Target, an ATP-binding protein: MNKKGTLTFFCGKMGAGKSTNSKILSIEKNAVLLSEDDWLSAHYPNQINSFDDYIKFSTLIKPFIKSHVQQIINTGTNVVMDFPANTLKQRDWFKQLCTEISCEHELIYLDVSNEKCLSQIAKRRTEQPDRAQFDNEDVFNHVTKFFEPPSANEDLNIIHK

Starting design, a 63-residue minibinder: MKTIKEKAAEDFIRLAKEKYGIDFSDFADEIINFFDFFSGLDQEEILEYLKDFAKFLAEKEQN

The site has two hydrophobic patches, one around target F51, Y54 and I55, the other around V139, V143, F146 and F147. Polar and charged target residues border them, including E36, D37, K89, Q90, R125 and D138. No binder here has been made or tested, and all structures and binding effects are computed.

The first design changes F to Y at position 27, and predicted affinity stays about the same. In this binder loop, phenylalanine rests against target A132, F134 and V139, while tyrosine finds no lasting partner. Those contacts appear dispensable, and the starting sequence remains the working design.

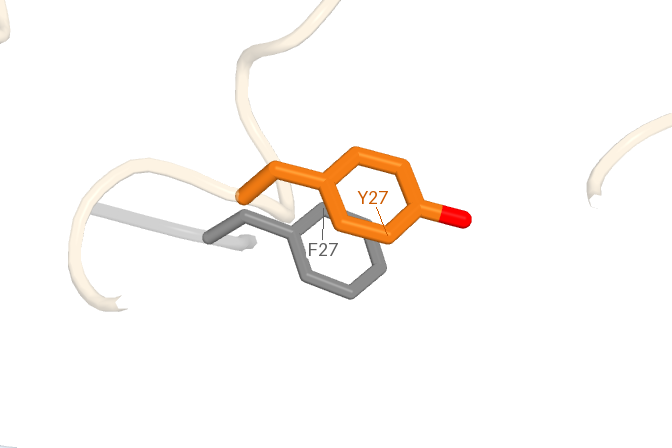
F to Y at position 27, with the old binder overlaid on the new pose, the old side chain gray and the new one orange; target residues, blue in close-ups, are too distant to be drawn here. Throughout, dashed lines are the polar contacts of just the one model drawn; some don't hold up in repeat predictions, and the text doesn't count them.

Two edits in helix 3, D to Q at position 52 and F to H at position 53, make the modelled interaction weaker. Binder D52 hydrogen-bonds to target H142, and binder F53 lies against V139 and H142. The edited binder cannot be placed reliably, so its contacts are unknown. Losing a charge or a hydrophobic ring could be responsible, and neither edit is kept.

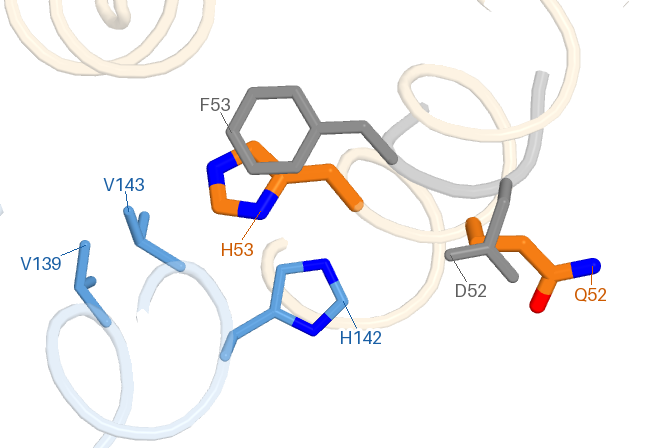
D to Q at position 52 and F to H at position 53, with target V139, H142 and V143.

With F to H at position 37, predicted affinity decreases. This helix 2 phenylalanine nestles among target N86, V143, F146 and F147. The position of the edited binder is uncertain, but a smaller, more polar ring probably suits such a hydrophobic patch poorly. F37 stays.

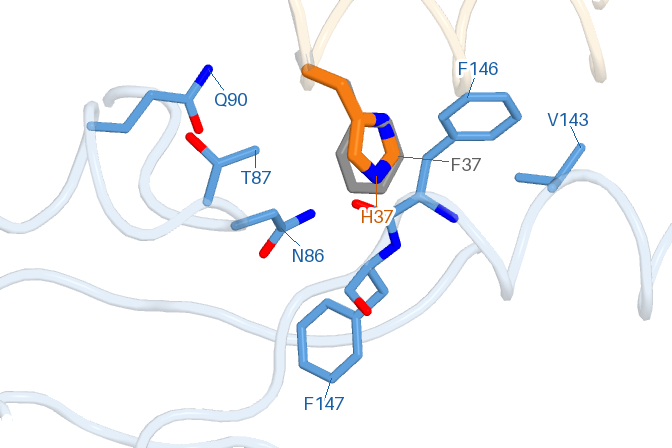
F to H at position 37, with target N86, T87, Q90, V143, F146 and F147.

Changing D to N at position 36 leaves the modelled interaction essentially unchanged. The aspartate, in helix 2, makes a backbone hydrogen bond to target Q90, whereas asparagine only grazes P84. Binder F37 also loses touch with target V143. The charge seems to contribute little in this pose, and the working design stands.

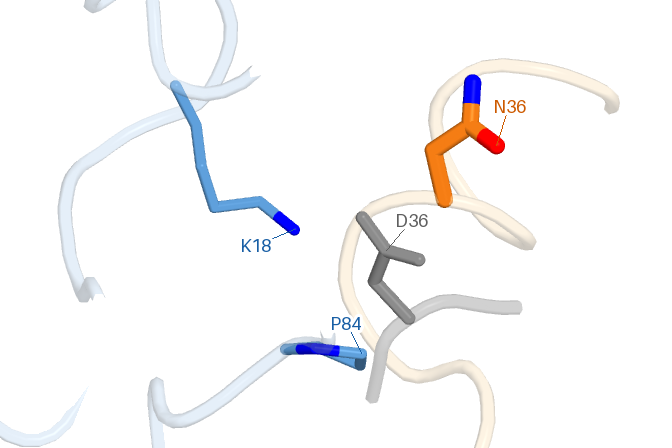
D to N at position 36, with target K18 and P84.

The next design has D to R at position 26, and predicted affinity increases. The loop aspartate only skims target R131 and A132. Arginine reaches F134 and makes a backbone hydrogen bond to N136. Binder D29 also gains a salt bridge with target R125, and binder F53 meets V143, though binder A8 leaves Y54. A long, positive side chain may better suit a target segment that carries D130, D135 and D138. This becomes the working design.

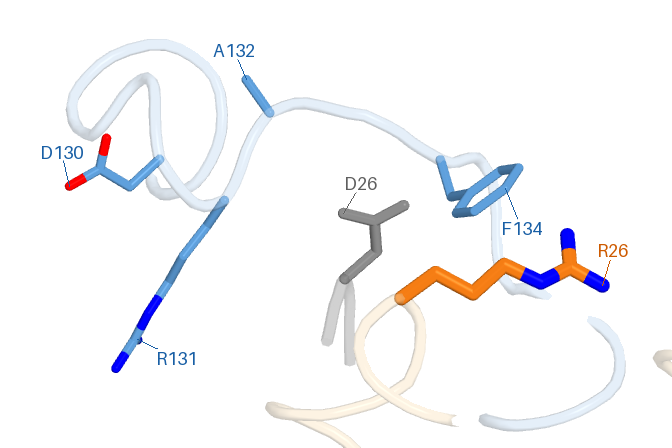
D to R at position 26, with target D130, R131, A132 and F134.

The modelled interaction gets weaker with E to N at position 45 and F to Y at position 56, both in helix 3. Position 45 trades a salt bridge with target K89 for a hydrogen bond to T87. Tyrosine 56 keeps the contacts with target V139 and H142 and hydrogen-bonds to the backbone of D138. Binder F37 and S39 lose their backbone bonds to target Q90. The new hydrogen bonds may not repay these losses, though the two effects cannot be separated. Both edits are dropped.

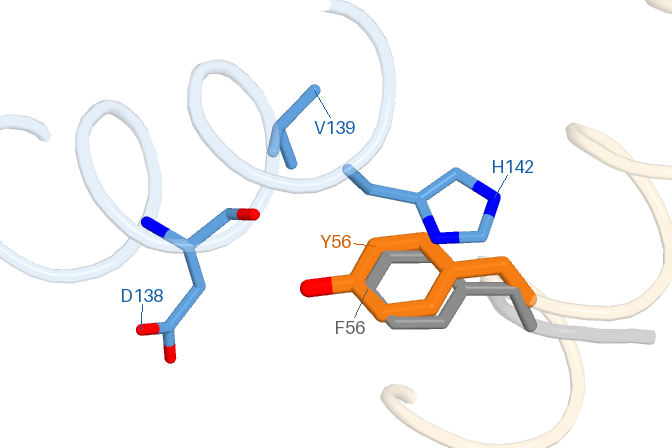
F to Y at position 56, with target D138, V139 and H142.

For N to M at position 33, in helix 2, predicted affinity decreases. Both side chains lie against target M14, so the contacts leave the decline unexplained. The working design keeps asparagine.

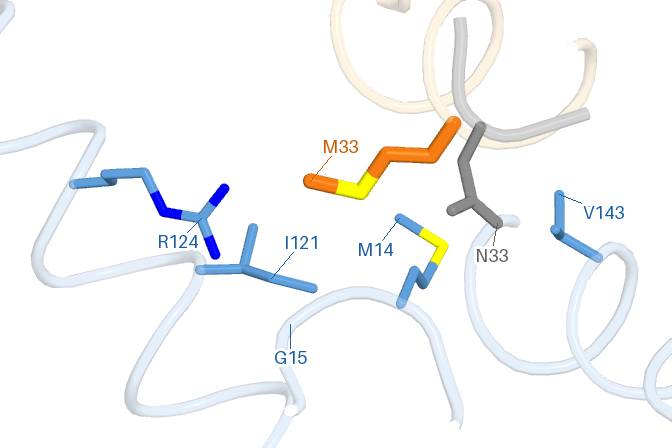
N to M at position 33, with target M14, G15, I121, R124 and V143.

With I to N at position 4, the modelled interaction gets stronger. The helix 1 isoleucine touches target L40, S41, I48 and Y54 and makes a backbone hydrogen bond to D37. Asparagine retains that bond and the contacts with L40 and I48, and adds hydrogen bonds to S41 and to both the side chain and backbone of D37. An amide can donate and accept hydrogen bonds, which plausibly suits this partly polar edge. Although binder K5 loses its salt bridge with target E36, N4 joins the working design.

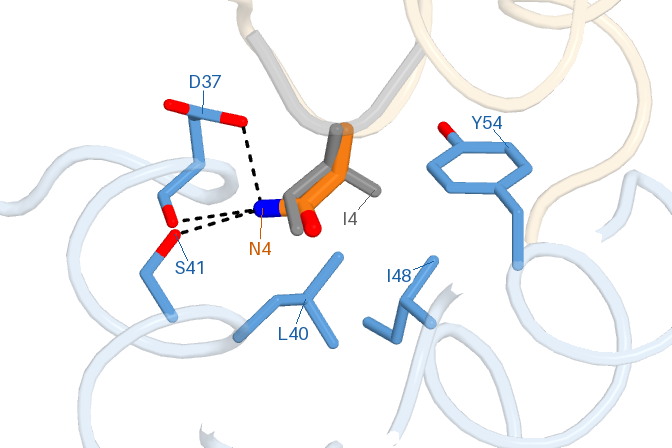
I to N at position 4, with target D37, L40, S41, I48 and Y54.

Next come E to D at position 45 and L to R at position 47, and predicted affinity increases. Glutamate 45 by now only brushes target K89, whereas the shorter aspartate forms a salt bridge with it. Leucine 47 has no consistent partner, but arginine pairs with target D52 and lies along I55. Elsewhere, binder D36 gains a salt bridge with target K18, binder K5 regains E36, and binder F34 leaves V143 and F146. Better charge pairing is a likely explanation, though neither edit can be credited alone. Both are carried forward.

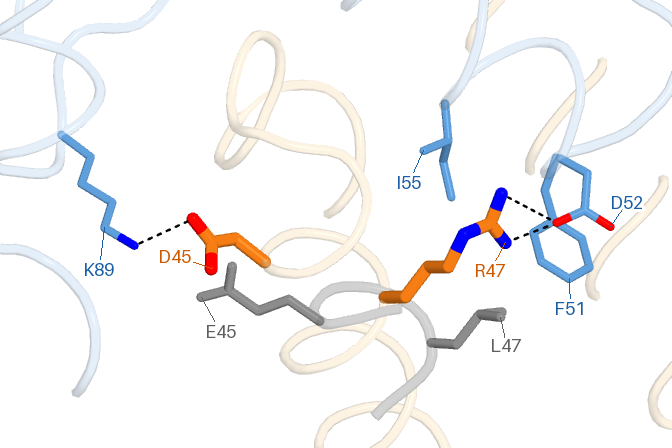
E to D at position 45 and L to R at position 47, with target F51, D52, I55 and K89.

Changing L to M at position 50, in helix 3, makes the modelled interaction much weaker. Either residue touches target F51, but with methionine, binder N4, F35 and Q43 lose contact with target L40, I55 and K56, respectively. Branched leucine may hold the surrounding interface in place better than flexible methionine, and it is retained.

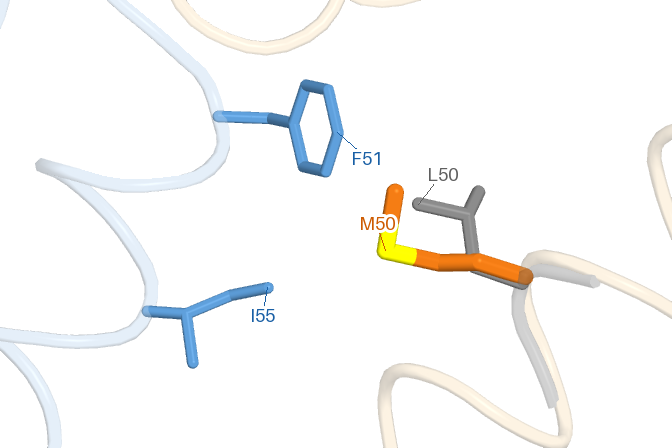
L to M at position 50, with target F51 and I55.

Predicted affinity decreases sharply with F to I at position 38. In the working design, this helix 2 ring sits against target V143 and F146, while isoleucine just reaches Q90. Binder F34 picks up target F146, but binder F37 loses a backbone hydrogen bond to N86. Isoleucine probably lacks the reach and flat face to fill this space, and the edit is discarded.

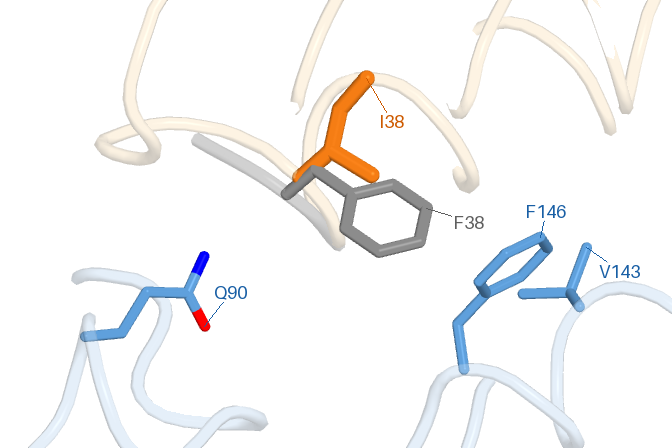
F to I at position 38, with target Q90, V143 and F146.

D to N at position 36 is tried on the current working design, and the modelled interaction gets far weaker. The aspartate now forms a salt bridge with target K18, which neutral asparagine gives up for a glancing contact with P84. That bridge was absent when the same edit made no difference, so the value of the charge seems to depend on the rest of the interface. D36 stays.

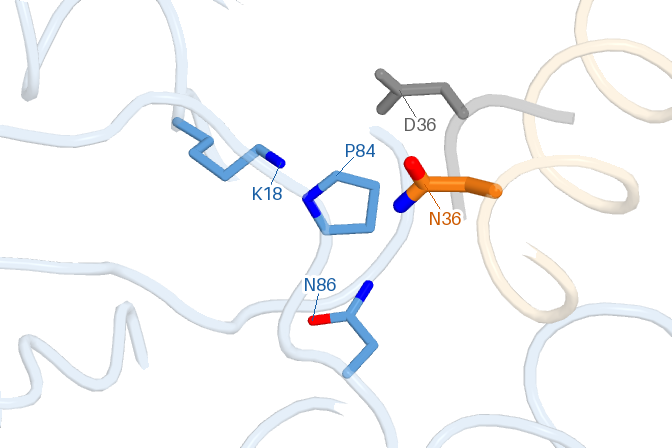
D to N at position 36, with target K18, P84 and N86.

After K to E at position 5, in helix 1, predicted affinity holds roughly level. Lysine pairs with target E36 and leans on Y54. Glutamate brings negative charge close to E36 and D37, but keeps the Y54 contact and adds a hydrogen bond to it. Binder F35 also gains a backbone bond to Y54, and these additions may offset the repulsion. The working design is unchanged.

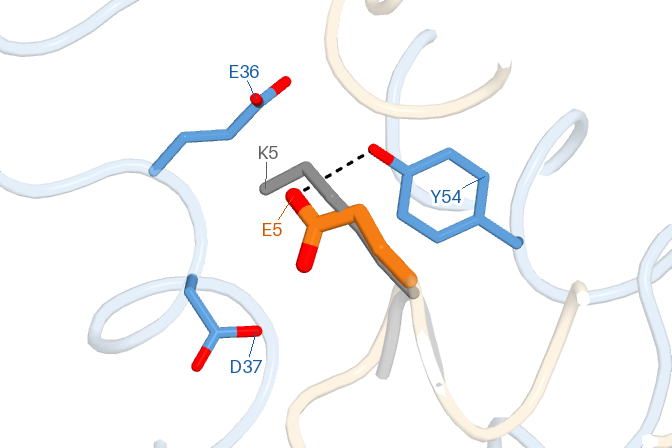
K to E at position 5, with target E36, D37 and Y54.

F to P at position 35 brings a large decrease in predicted affinity. Phenylalanine spans target F51, Y54 and I55, while proline reaches only the first two, and binder L15 also loses F51. Proline is smaller and has no backbone NH, so it may both underfill the patch and distort helix 2. It is not adopted.

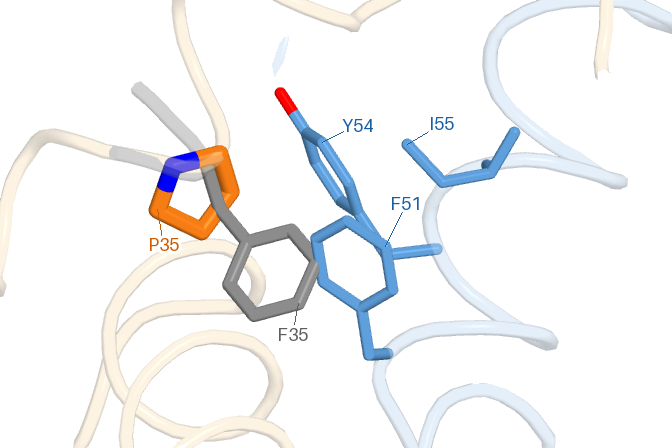
F to P at position 35, with target F51, Y54 and I55.

Together, E to A at position 30 and Y to M at position 49 make the modelled interaction weaker. Glutamate 30, in helix 2, forms a salt bridge with target R125 and rests on V139, whereas alanine only skims M14, V139 and V143. In helix 3, methionine preserves the tyrosine's contact with target F146. The lost bridge is a plausible cost, but the lost ring could matter too. Neither edit is kept.

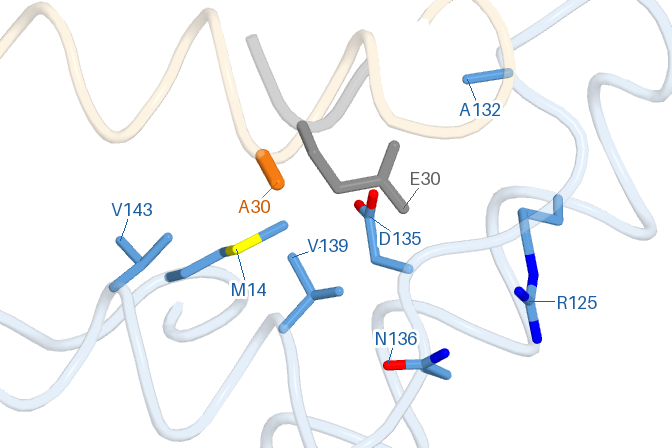
E to A at position 30, with target M14, R125, A132, D135, N136, V139 and V143.

With T to H at position 3, the modelled interaction stays much as it is. Threonine, in the loop before helix 1, touches target D37, and histidine makes a backbone hydrogen bond to it. The bridge from binder D36 to target K18 disappears without evident cost, a caution against explaining position 36 by that bridge alone. T3 remains.

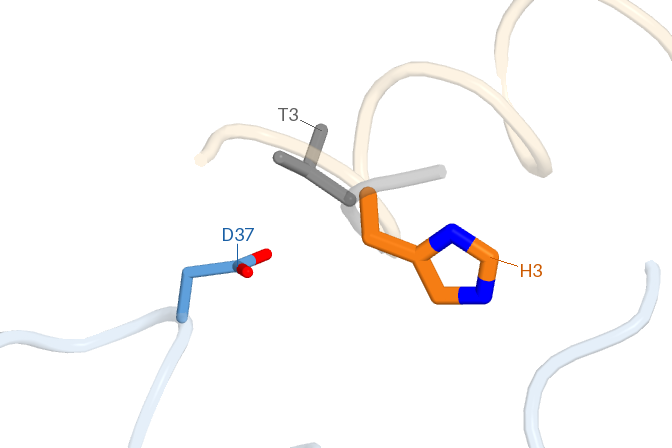
T to H at position 3, with target D37.

The best design overall carries N4, R26, D45 and R47. Its interface is modelled with confidence, and its predicted affinity is far higher than that of the starting design.

Final design: MKTNKEKAAEDFIRLAKEKYGIDFSRFADEIINFFDFFSGLDQEDIREYLKDFAKFLAEKEQN

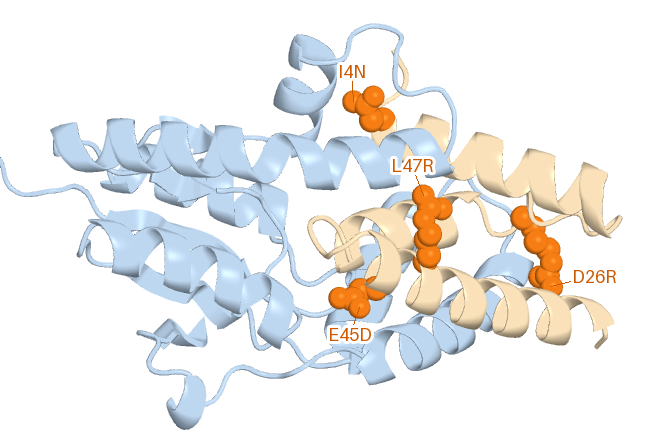
The whole final complex, with the target pale blue, the binder pale orange and the side chains that differ from the start as orange spheres.

For this target, the predictions favor a hydrophobic center, with binder F37 and F38 against target V143 and F146, and binder F35 and L50 against target F51. Around it, they favor matched charges: binder R26 with target D135, its partner in the final pose, and likewise D36 with K18, D45 with K89 and R47 with D52. The evidence for D45 and R47 is joint, and support for binder E30, Y49, D52, F53 and F56 also comes only from paired edits. Position 4 does better with an amide that bonds to target D37 and S41, while positions 3, 5 and 27 tolerate the substitutions tried. The predictions argue against shrinking the central rings, putting proline at 35, placing methionine at 33 or 50, and neutralizing binder D36 once it has a positive partner.